# Nanobody design against ketohydroxyglutarate aldolase

The target is ketohydroxyglutarate aldolase from Planctomycetia.

Target sequence, possibly a single domain: MAEPMKVIVTLDDKHVPEIEQIAAQCEAAGMKVMSQLEMLGQITGDVDPKLQAALREIPGVLSVEESKDVQL

Starting nanobody, numbered sequentially: QVQLVESGGGLVQAGGSLRLSCAASGFTVSGNINRWYRQAPGKEREWVAAISLYSGRTYYADSVKGRFTISRDNAKNTVYLQMNSLKPEDTAVYYCNVLVIRDSGSVDNYWGQGTQVTVSA

Predicted structure:
């Protein structure tokens, strides 16, 4: 019963240089990471909605928001 | 009540090994997200390693990849950090951490008290 949610994880400015390591922490928390947007300080991907809150507990994460990206 | 107790720290010479333990009570380690962090004096706390909730896959910071191994023993309800090829730069207080995901959807974030690791040149 997997209903993944598309999310955007935004990093604070201090942690943008560590985006690769933060993406690994997101994967450990259950996120399937699809892109790392270094210029924006953002990591995008899919996550089980019940695990979304765990992403916010990764140091360096400023926010976790649902993506409304409807592209095919 | 959730409690995490780290042990196994100490003084070791560069190139040596230590195994850290994080004994958990009040929850099982195998249902939650288990992480290790470290903090050197005057620096921010730094992520070291994690075990994935679902797959059991392990993840490591670049600075420790190939030298450190996170594992868990469900029968003992304990998470380990095997540290090999230690460097003076690894000197820090090491903290285990668990993210407990509740049925309500909330997440509780628990930290141990820490164990000191000191690596002499």
């Amino acid at each position: 019963m997997a209903e993944p949610m598309k999310v955007i994880v935004t990093l604070d400015d201090k942690h943008v240089p560590e985006i690769e390591q933060i993406a690994a922490q997101c994967e450990a928390a259950g996120m399937k990471v699809m892109s790392q947007l270094e210029m924006l300080g953002q990591i995008t991907g899919d996550v089980d909605p019940k695990l979304q809150a765990a992403l916010r507990e990764i140091p360096g994460v400023l926010s976790v928001e649902e993506s409304k990206d409807v592209q095919l | 009540q959730v409690q995490l107790v780290e042990s196994g720290g100490g003084l070791v010479q560069a190139g040596g090994s230590l195994r850290l333990s994080c004994a958990a009570s009040g929850f099982t380690v195998s249902g939650n997200i288990n992480r290790w962090y470290r903090q050197a004096p005057g620096k921010e706390r730094e992520w070291v390693a994690a075990i994935s909730l679902y797959s059991g896959r392990t993840y490591y910071a670049d600075s420790v990849k190939g030298r450190f191994t996170i594992s868990r023993d469900n029968a003992k309800n304990t998470v380990y950090l095997q540290m090999n090829s230690l460097k003076p730069e690894d000197t820090a207080v090491y903290y285990c951490n668990v993210l407990v995901i509740r049925d309500s959807g909330s997440v509780d974030n628990y930290w141990g008290q820490g164990t000191q690791v000191t690596v002499s040149a």

All structures and binding effects described here are computed predictions, and none has been measured.

## CDR1 and CDR2 around target Ala28

The first mutant is Tyr59Phe in the binder's CDR2, where tyrosine rests against target Ala24, Glu27 and Ala28. The substitution is predicted to be tolerated, with no real gain, and the starting sequence remains the working design. Phenylalanine keeps the Glu27 and Ala28 contacts, suggesting that the ring matters more than the hydroxyl.

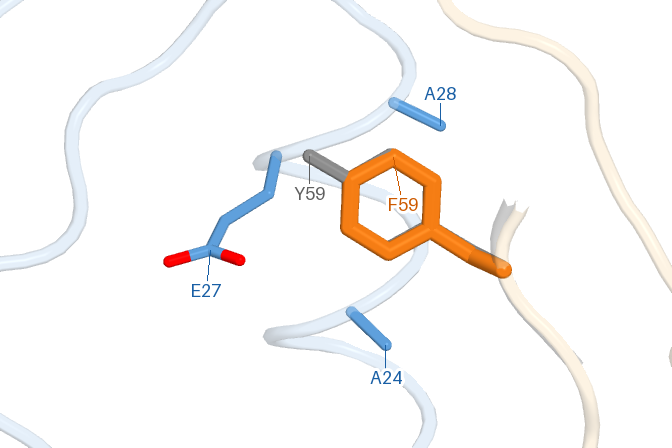
Tyr59Phe beside target Ala24, Glu27 and Ala28, with the old side chain gray, the new one orange and target residues blue. Throughout, dashed lines are the polar contacts of just the one model drawn; the text goes by what most predictions agree on, which may be fewer bonds.

Ser52Arg replaces a small CDR2 residue lying against target Ala28. This mutant ranks worse and is dropped. No reliable complex emerges, perhaps because arginine is too long to fit so near the helix.

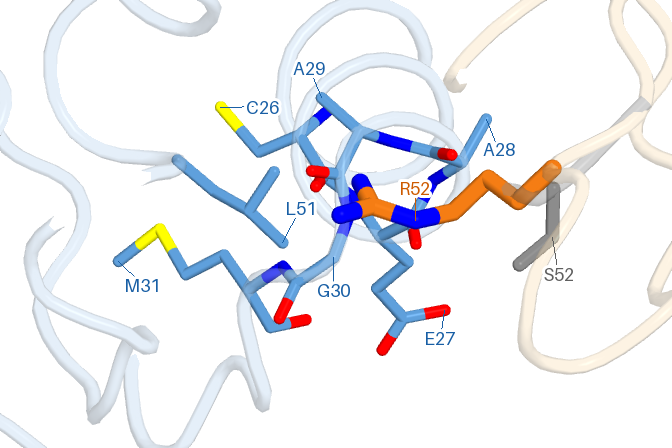
Ser52Arg overlaid on the earlier pose, near target Glu27, Ala28 and Ala29.

Arg35Tyr changes a CDR1 residue that hydrogen-bonds to the backbone of target Glu57. The modelled interface improves, and this becomes the working design. Tyrosine lies against target Gln25 and bonds to its backbone, probably gaining by combining a rigid packing surface with a polar tip.

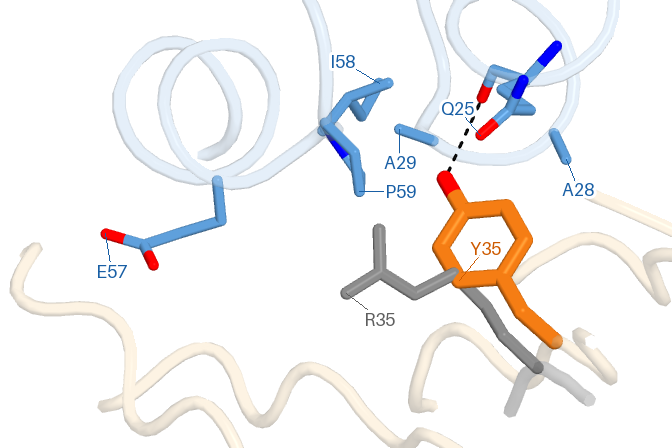
Arg35Tyr with target Gln25, Ala28 and Glu57.

In Ile33Thr+Ser55Asp, the CDR1 isoleucine touches target Ala29, while the CDR2 serine has no lasting contact. The pair is predicted to be advantageous and is kept. Thr33 sits against target Ala28 and hydrogen-bonds to its backbone; Asp55 stays clear. The new bond is a plausible cause, but neither substitution is tested alone.

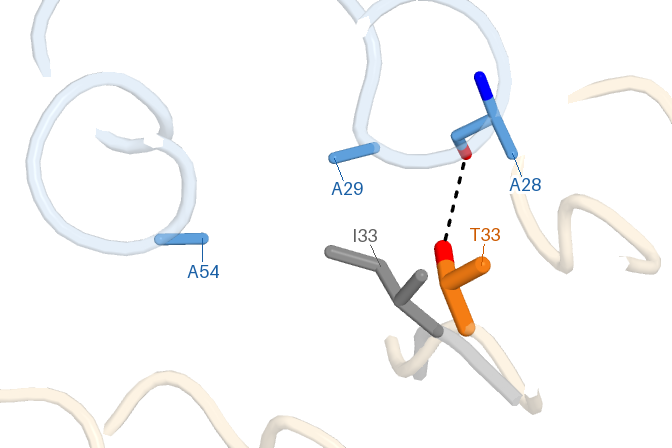
Ile33Thr near target Ala28 and Ala29.

## CDR3 and CDR2 along the two helices

Val107Gln alters a CDR3 residue that covers target Ala53, Ala54 and Glu57. The prediction is strongly damaging, so valine stays. The mutant has no dependable binding pose; a longer, polar side chain probably suits this alanine-rich patch poorly.

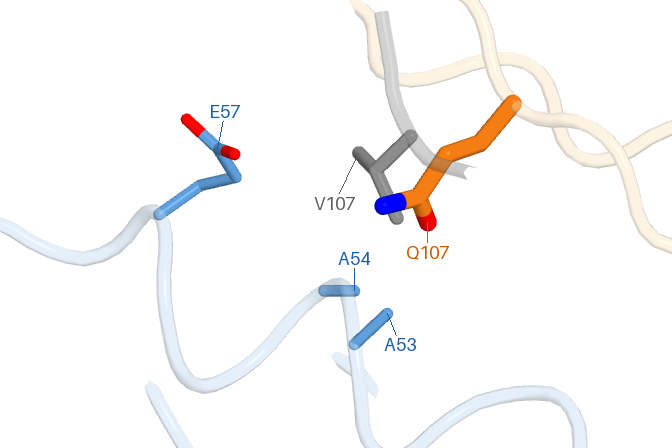
Val107Gln beside target Ala53, Ala54 and Glu57.

Ala50Tyr, in CDR2, enlarges a residue that only grazes target Ala28. It ranks far worse and is discarded. The nanobody cannot be placed with confidence, which suggests there is no room for a ring here.

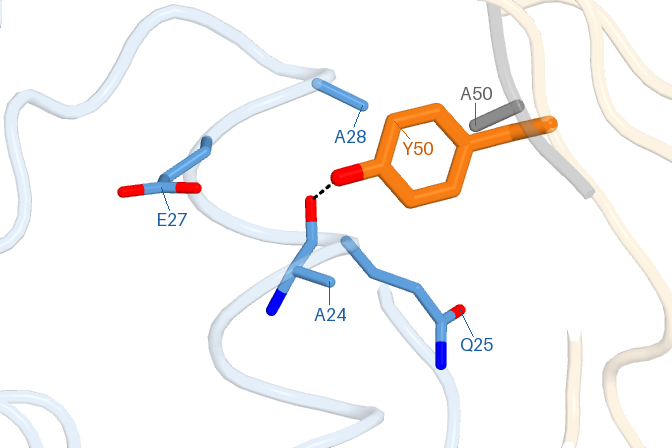
Ala50Tyr facing target Ala24, Gln25, Glu27 and Ala28.

Asn109Thr changes a CDR3 residue that both touches and hydrogen-bonds to target Glu57. It is predicted to impair binding, and asparagine is retained. Threonine just brushes the glutamate and loses the bond, likely because its polar group has a shorter reach.

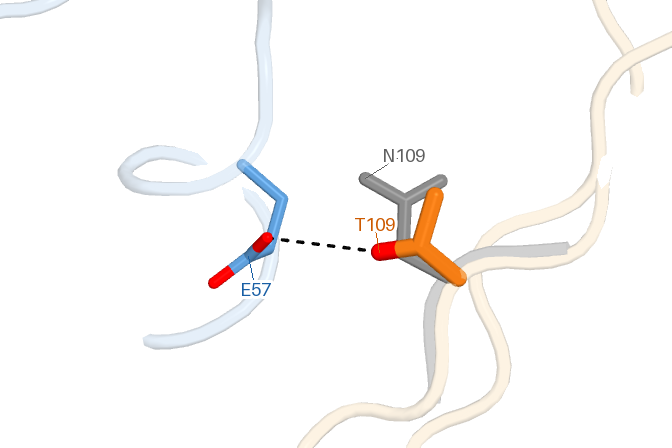
Asn109Thr next to target Glu57.

Leu53Ala trims a CDR2 residue that touched target Leu51 at the start but now has no stable partner. The mutant ranks better and is carried forward. Alanine makes only glancing contact with target Ala28, but binder Tyr35 now meets that residue too, and binder Tyr54 reaches target Gly30. Removing bulk may let these neighbors settle closer.

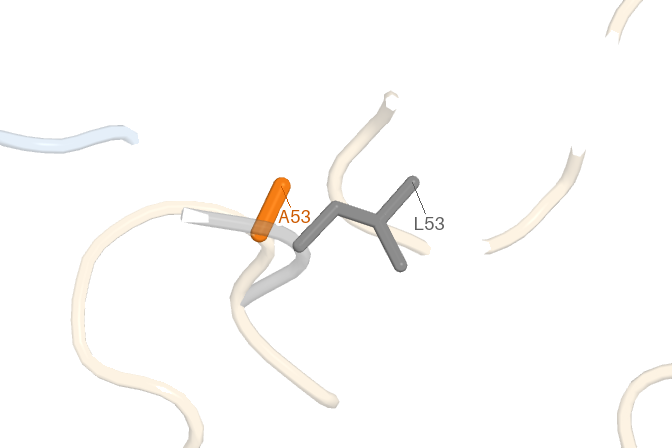
Leu53Ala, with no target residue near enough to draw.

## Ser52 and the surrounding loops

Ser52Glu+Tyr59Met+Asn109Arg changes three contacts. Ser52 now hydrogen-bonds to the backbone of target Ala28 as well as touching it, Tyr59 covers target Ala24, Glu27 and Ala28, and Asn109 bonds to target Glu57. The modelled interface deteriorates sharply, and the set is rejected. With no credible pose, the cause cannot be isolated, though crowding at position 52 would fit the arginine result.

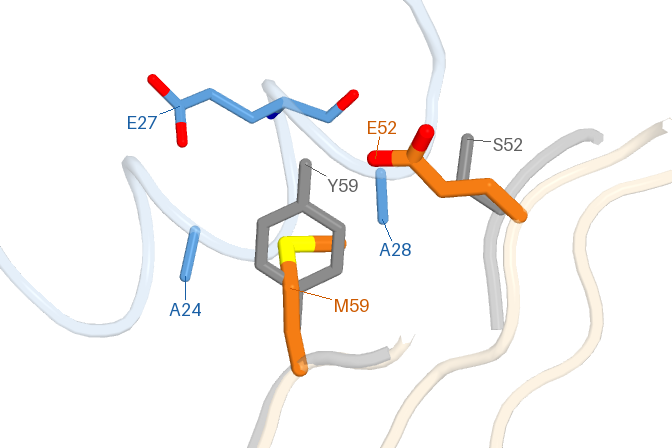
Tyr59Met and Ser52Glu overlaid on the earlier pose, beside target Ala24, Glu27 and Ala28.

Ser52Gln+Tyr54Met+Leu99Met replaces the same serine, a CDR2 tyrosine spanning target Ala29, Gly30 and Leu51, and a CDR3 leucine on target Ala54 and Glu57. The combination ranks worse and is not kept. Gln52 bonds to the backbone of target Glu27 instead, and Met99 adds target Ile58. However, Met54 loses the tyrosine's contacts and binder Val107 leaves target Ala54, so lost packing may outweigh the additions.

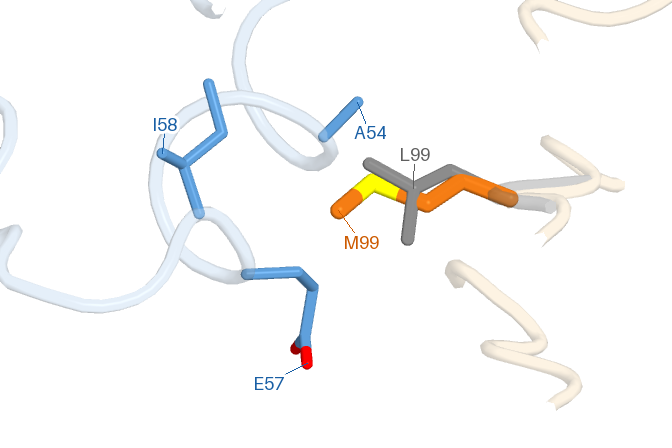
Leu99Met with target Ala54, Glu57 and Ile58.

Ser52Phe+Ile101Phe+Asn109His puts rings in place of the serine on target Ala28, a CDR3 isoleucine on target Leu51 and Ala54, and the asparagine on target Glu57. It is predicted to impair binding severely, leaving the working design unchanged. No convincing complex forms. Excess bulk is plausible, although any of the three could be responsible.

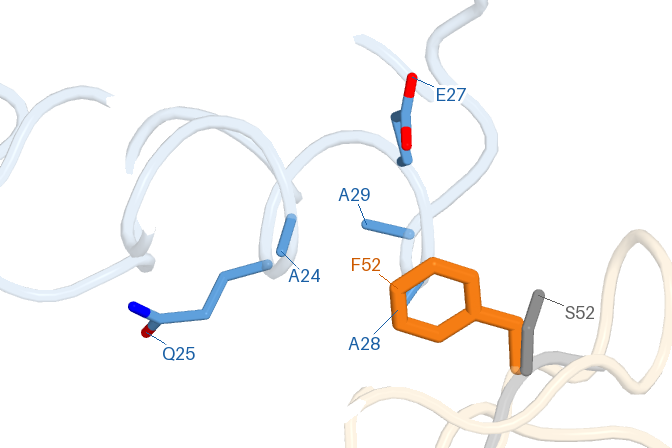
Ser52Phe overlaid on the earlier pose, near target Ala24, Gln25, Glu27, Ala28 and Ala29.

## The periphery and the CDR2 face

Gly31Asp alters a CDR1 position with no persistent target contact. The mutant ranks far worse and is set aside. Aspartate finds no partner either. Binder Tyr54 gains a bond to the backbone of target Ala29, but Tyr35 loses target Ala28 and Asn109 loses target Glu57 entirely. The effect appears indirect, perhaps a shift of the loop in this sequence context.

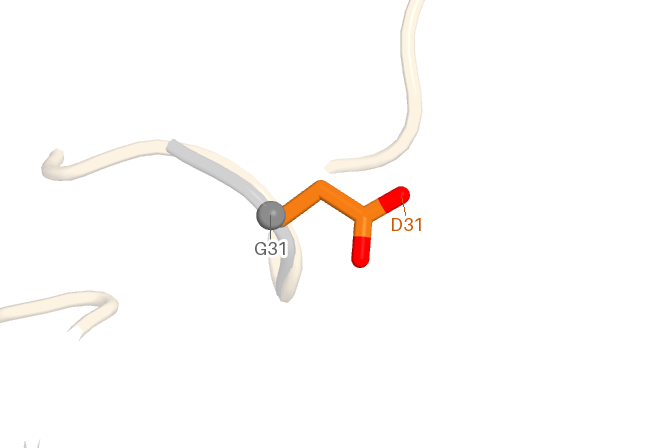
Gly31Asp, with no target residue close enough to show.

Asn34Met changes another CDR1 residue that does not engage the target. It is predicted to improve binding and joins the working design. Methionine also makes no steady contact, and binder Asn109 loses some packing against target Glu57, so the contacts do not explain the gain.

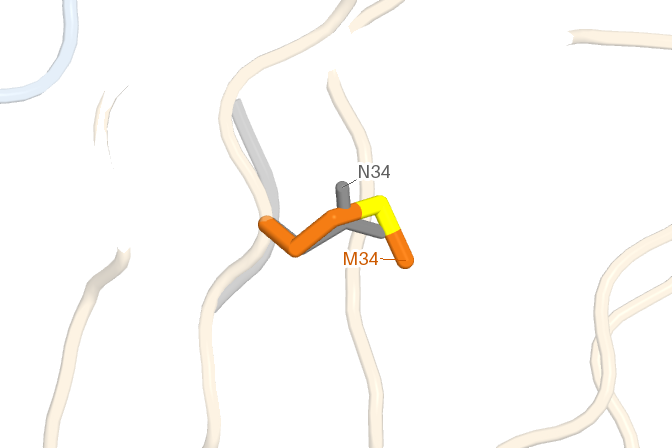
Asn34Met, with no target residue within drawing range.

Ala50Tyr returns on this updated background, where the alanine still skims target Ala28. Once more it is predicted to be very damaging and is dropped. The pose is again unresolved, reinforcing the inference that space here is tight.

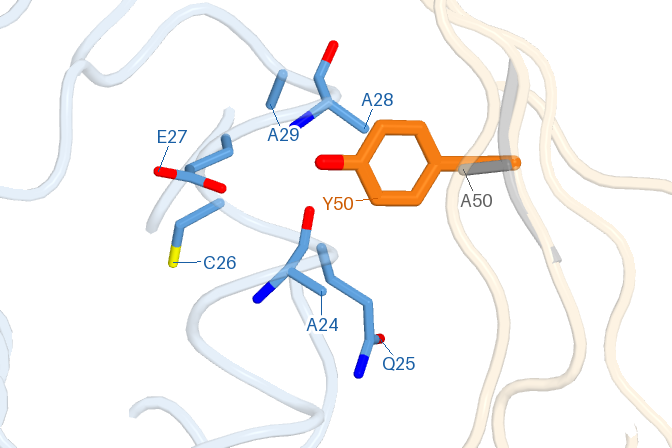
Ala50Tyr overlaid on the earlier pose, against target Ala24 through Ala29.

In Ala53Tyr+Tyr59Phe, the binder's alanine lightly touches target Ala28, and its tyrosine covers target Ala24, Glu27 and Ala28. The modelled interface deteriorates markedly, so neither is adopted. Phe59 keeps those contacts and Tyr53 reaches target Leu51, but binder Tyr54 loses target Ala29 and Gly30, and binder Glu44 loses packing on target Lys14. Since Tyr59Phe was neutral earlier, bulk at position 53 is the likelier cause.

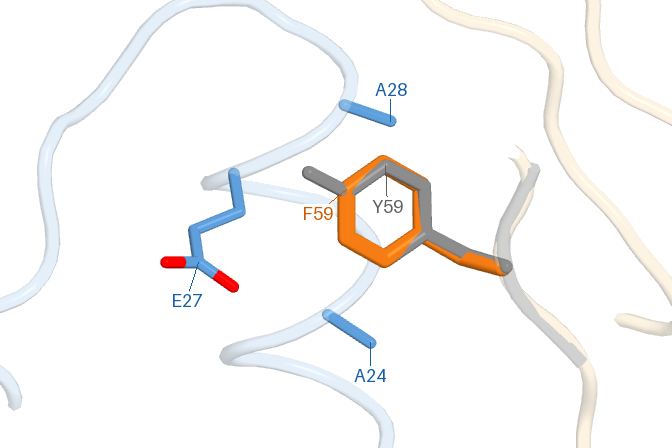
Tyr59Phe against target Ala24, Glu27 and Ala28.

Ser30Glu+Gly31Asp+Val100Leu changes two CDR1 residues and one in CDR3, none in steady contact with the target. This mutant ranks better and is kept. The new side chains make no lasting contacts either, leaving the gain unexplained. Gly31Asp was unfavorable alone, so its effect apparently depends on the accompanying substitutions or on the Met34 acquired since.

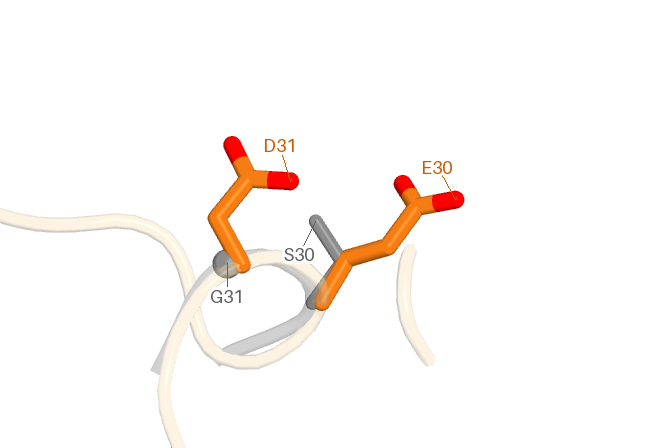
Ser30Glu and Gly31Asp, with no target residue near enough to appear.

## What the target wants

The best design carries Ser30Glu+Gly31Asp+Ile33Thr+Asn34Met+Arg35Tyr+Leu53Ala+Ser55Asp+Val100Leu. It ranks far better than the start, and its interface is predicted with confidence.

Final sequence: QVQLVESGGGLVQAGGSLRLSCAASGFTVEDNTMYWYRQAPGKEREWVAAISAYDGRTYYADSVKGRFTISRDNAKNTVYLQMNSLKPEDTAVYYCNVLLIRDSGSVDNYWGQGTQVTVSA

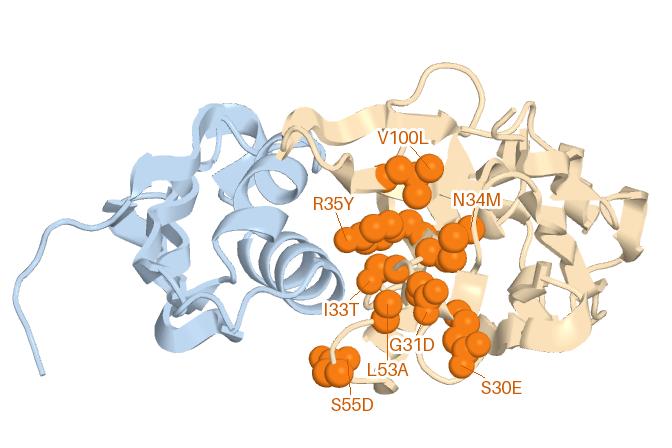
The final complex, with the target pale blue, the binder pale orange and side chains that differ from the start as orange spheres.

Around target Ala28, the predictions favor small side chains bordered by aromatic ones. Binder Thr33 and Ser52 hydrogen-bond to its backbone, while positions 50 and 53 do best as alanine among the residues tried. Binder Tyr35 bonds to the backbone of target Gln25, Tyr54 covers target Ala29, Gly30 and Leu51, and either tyrosine or phenylalanine serves at position 59.

On the helix bearing target Leu51, Ala53, Ala54 and Glu57, the models favor aliphatic packing from binder Leu99, Ile101 and Val107, with Asn109 bonding to the glutamate.

The framework contributes too, though its contacts were never varied. Binder Tyr37 bonds to target Gln25, Trp47 covers target Gln21, Ala24 and Gln25, and Glu44 forms a salt bridge with target Lys14. Binder Asp62 remains near target Glu20, a possible repulsion that is untested.

The predictions argue against bulk at binder positions 50, 52 and probably 53, against glutamine at 107, and against giving up the Asn109 hydrogen bond. Substitutions away from the contact surface can also shift predicted binding either way, and are best judged in the sequence that will carry them.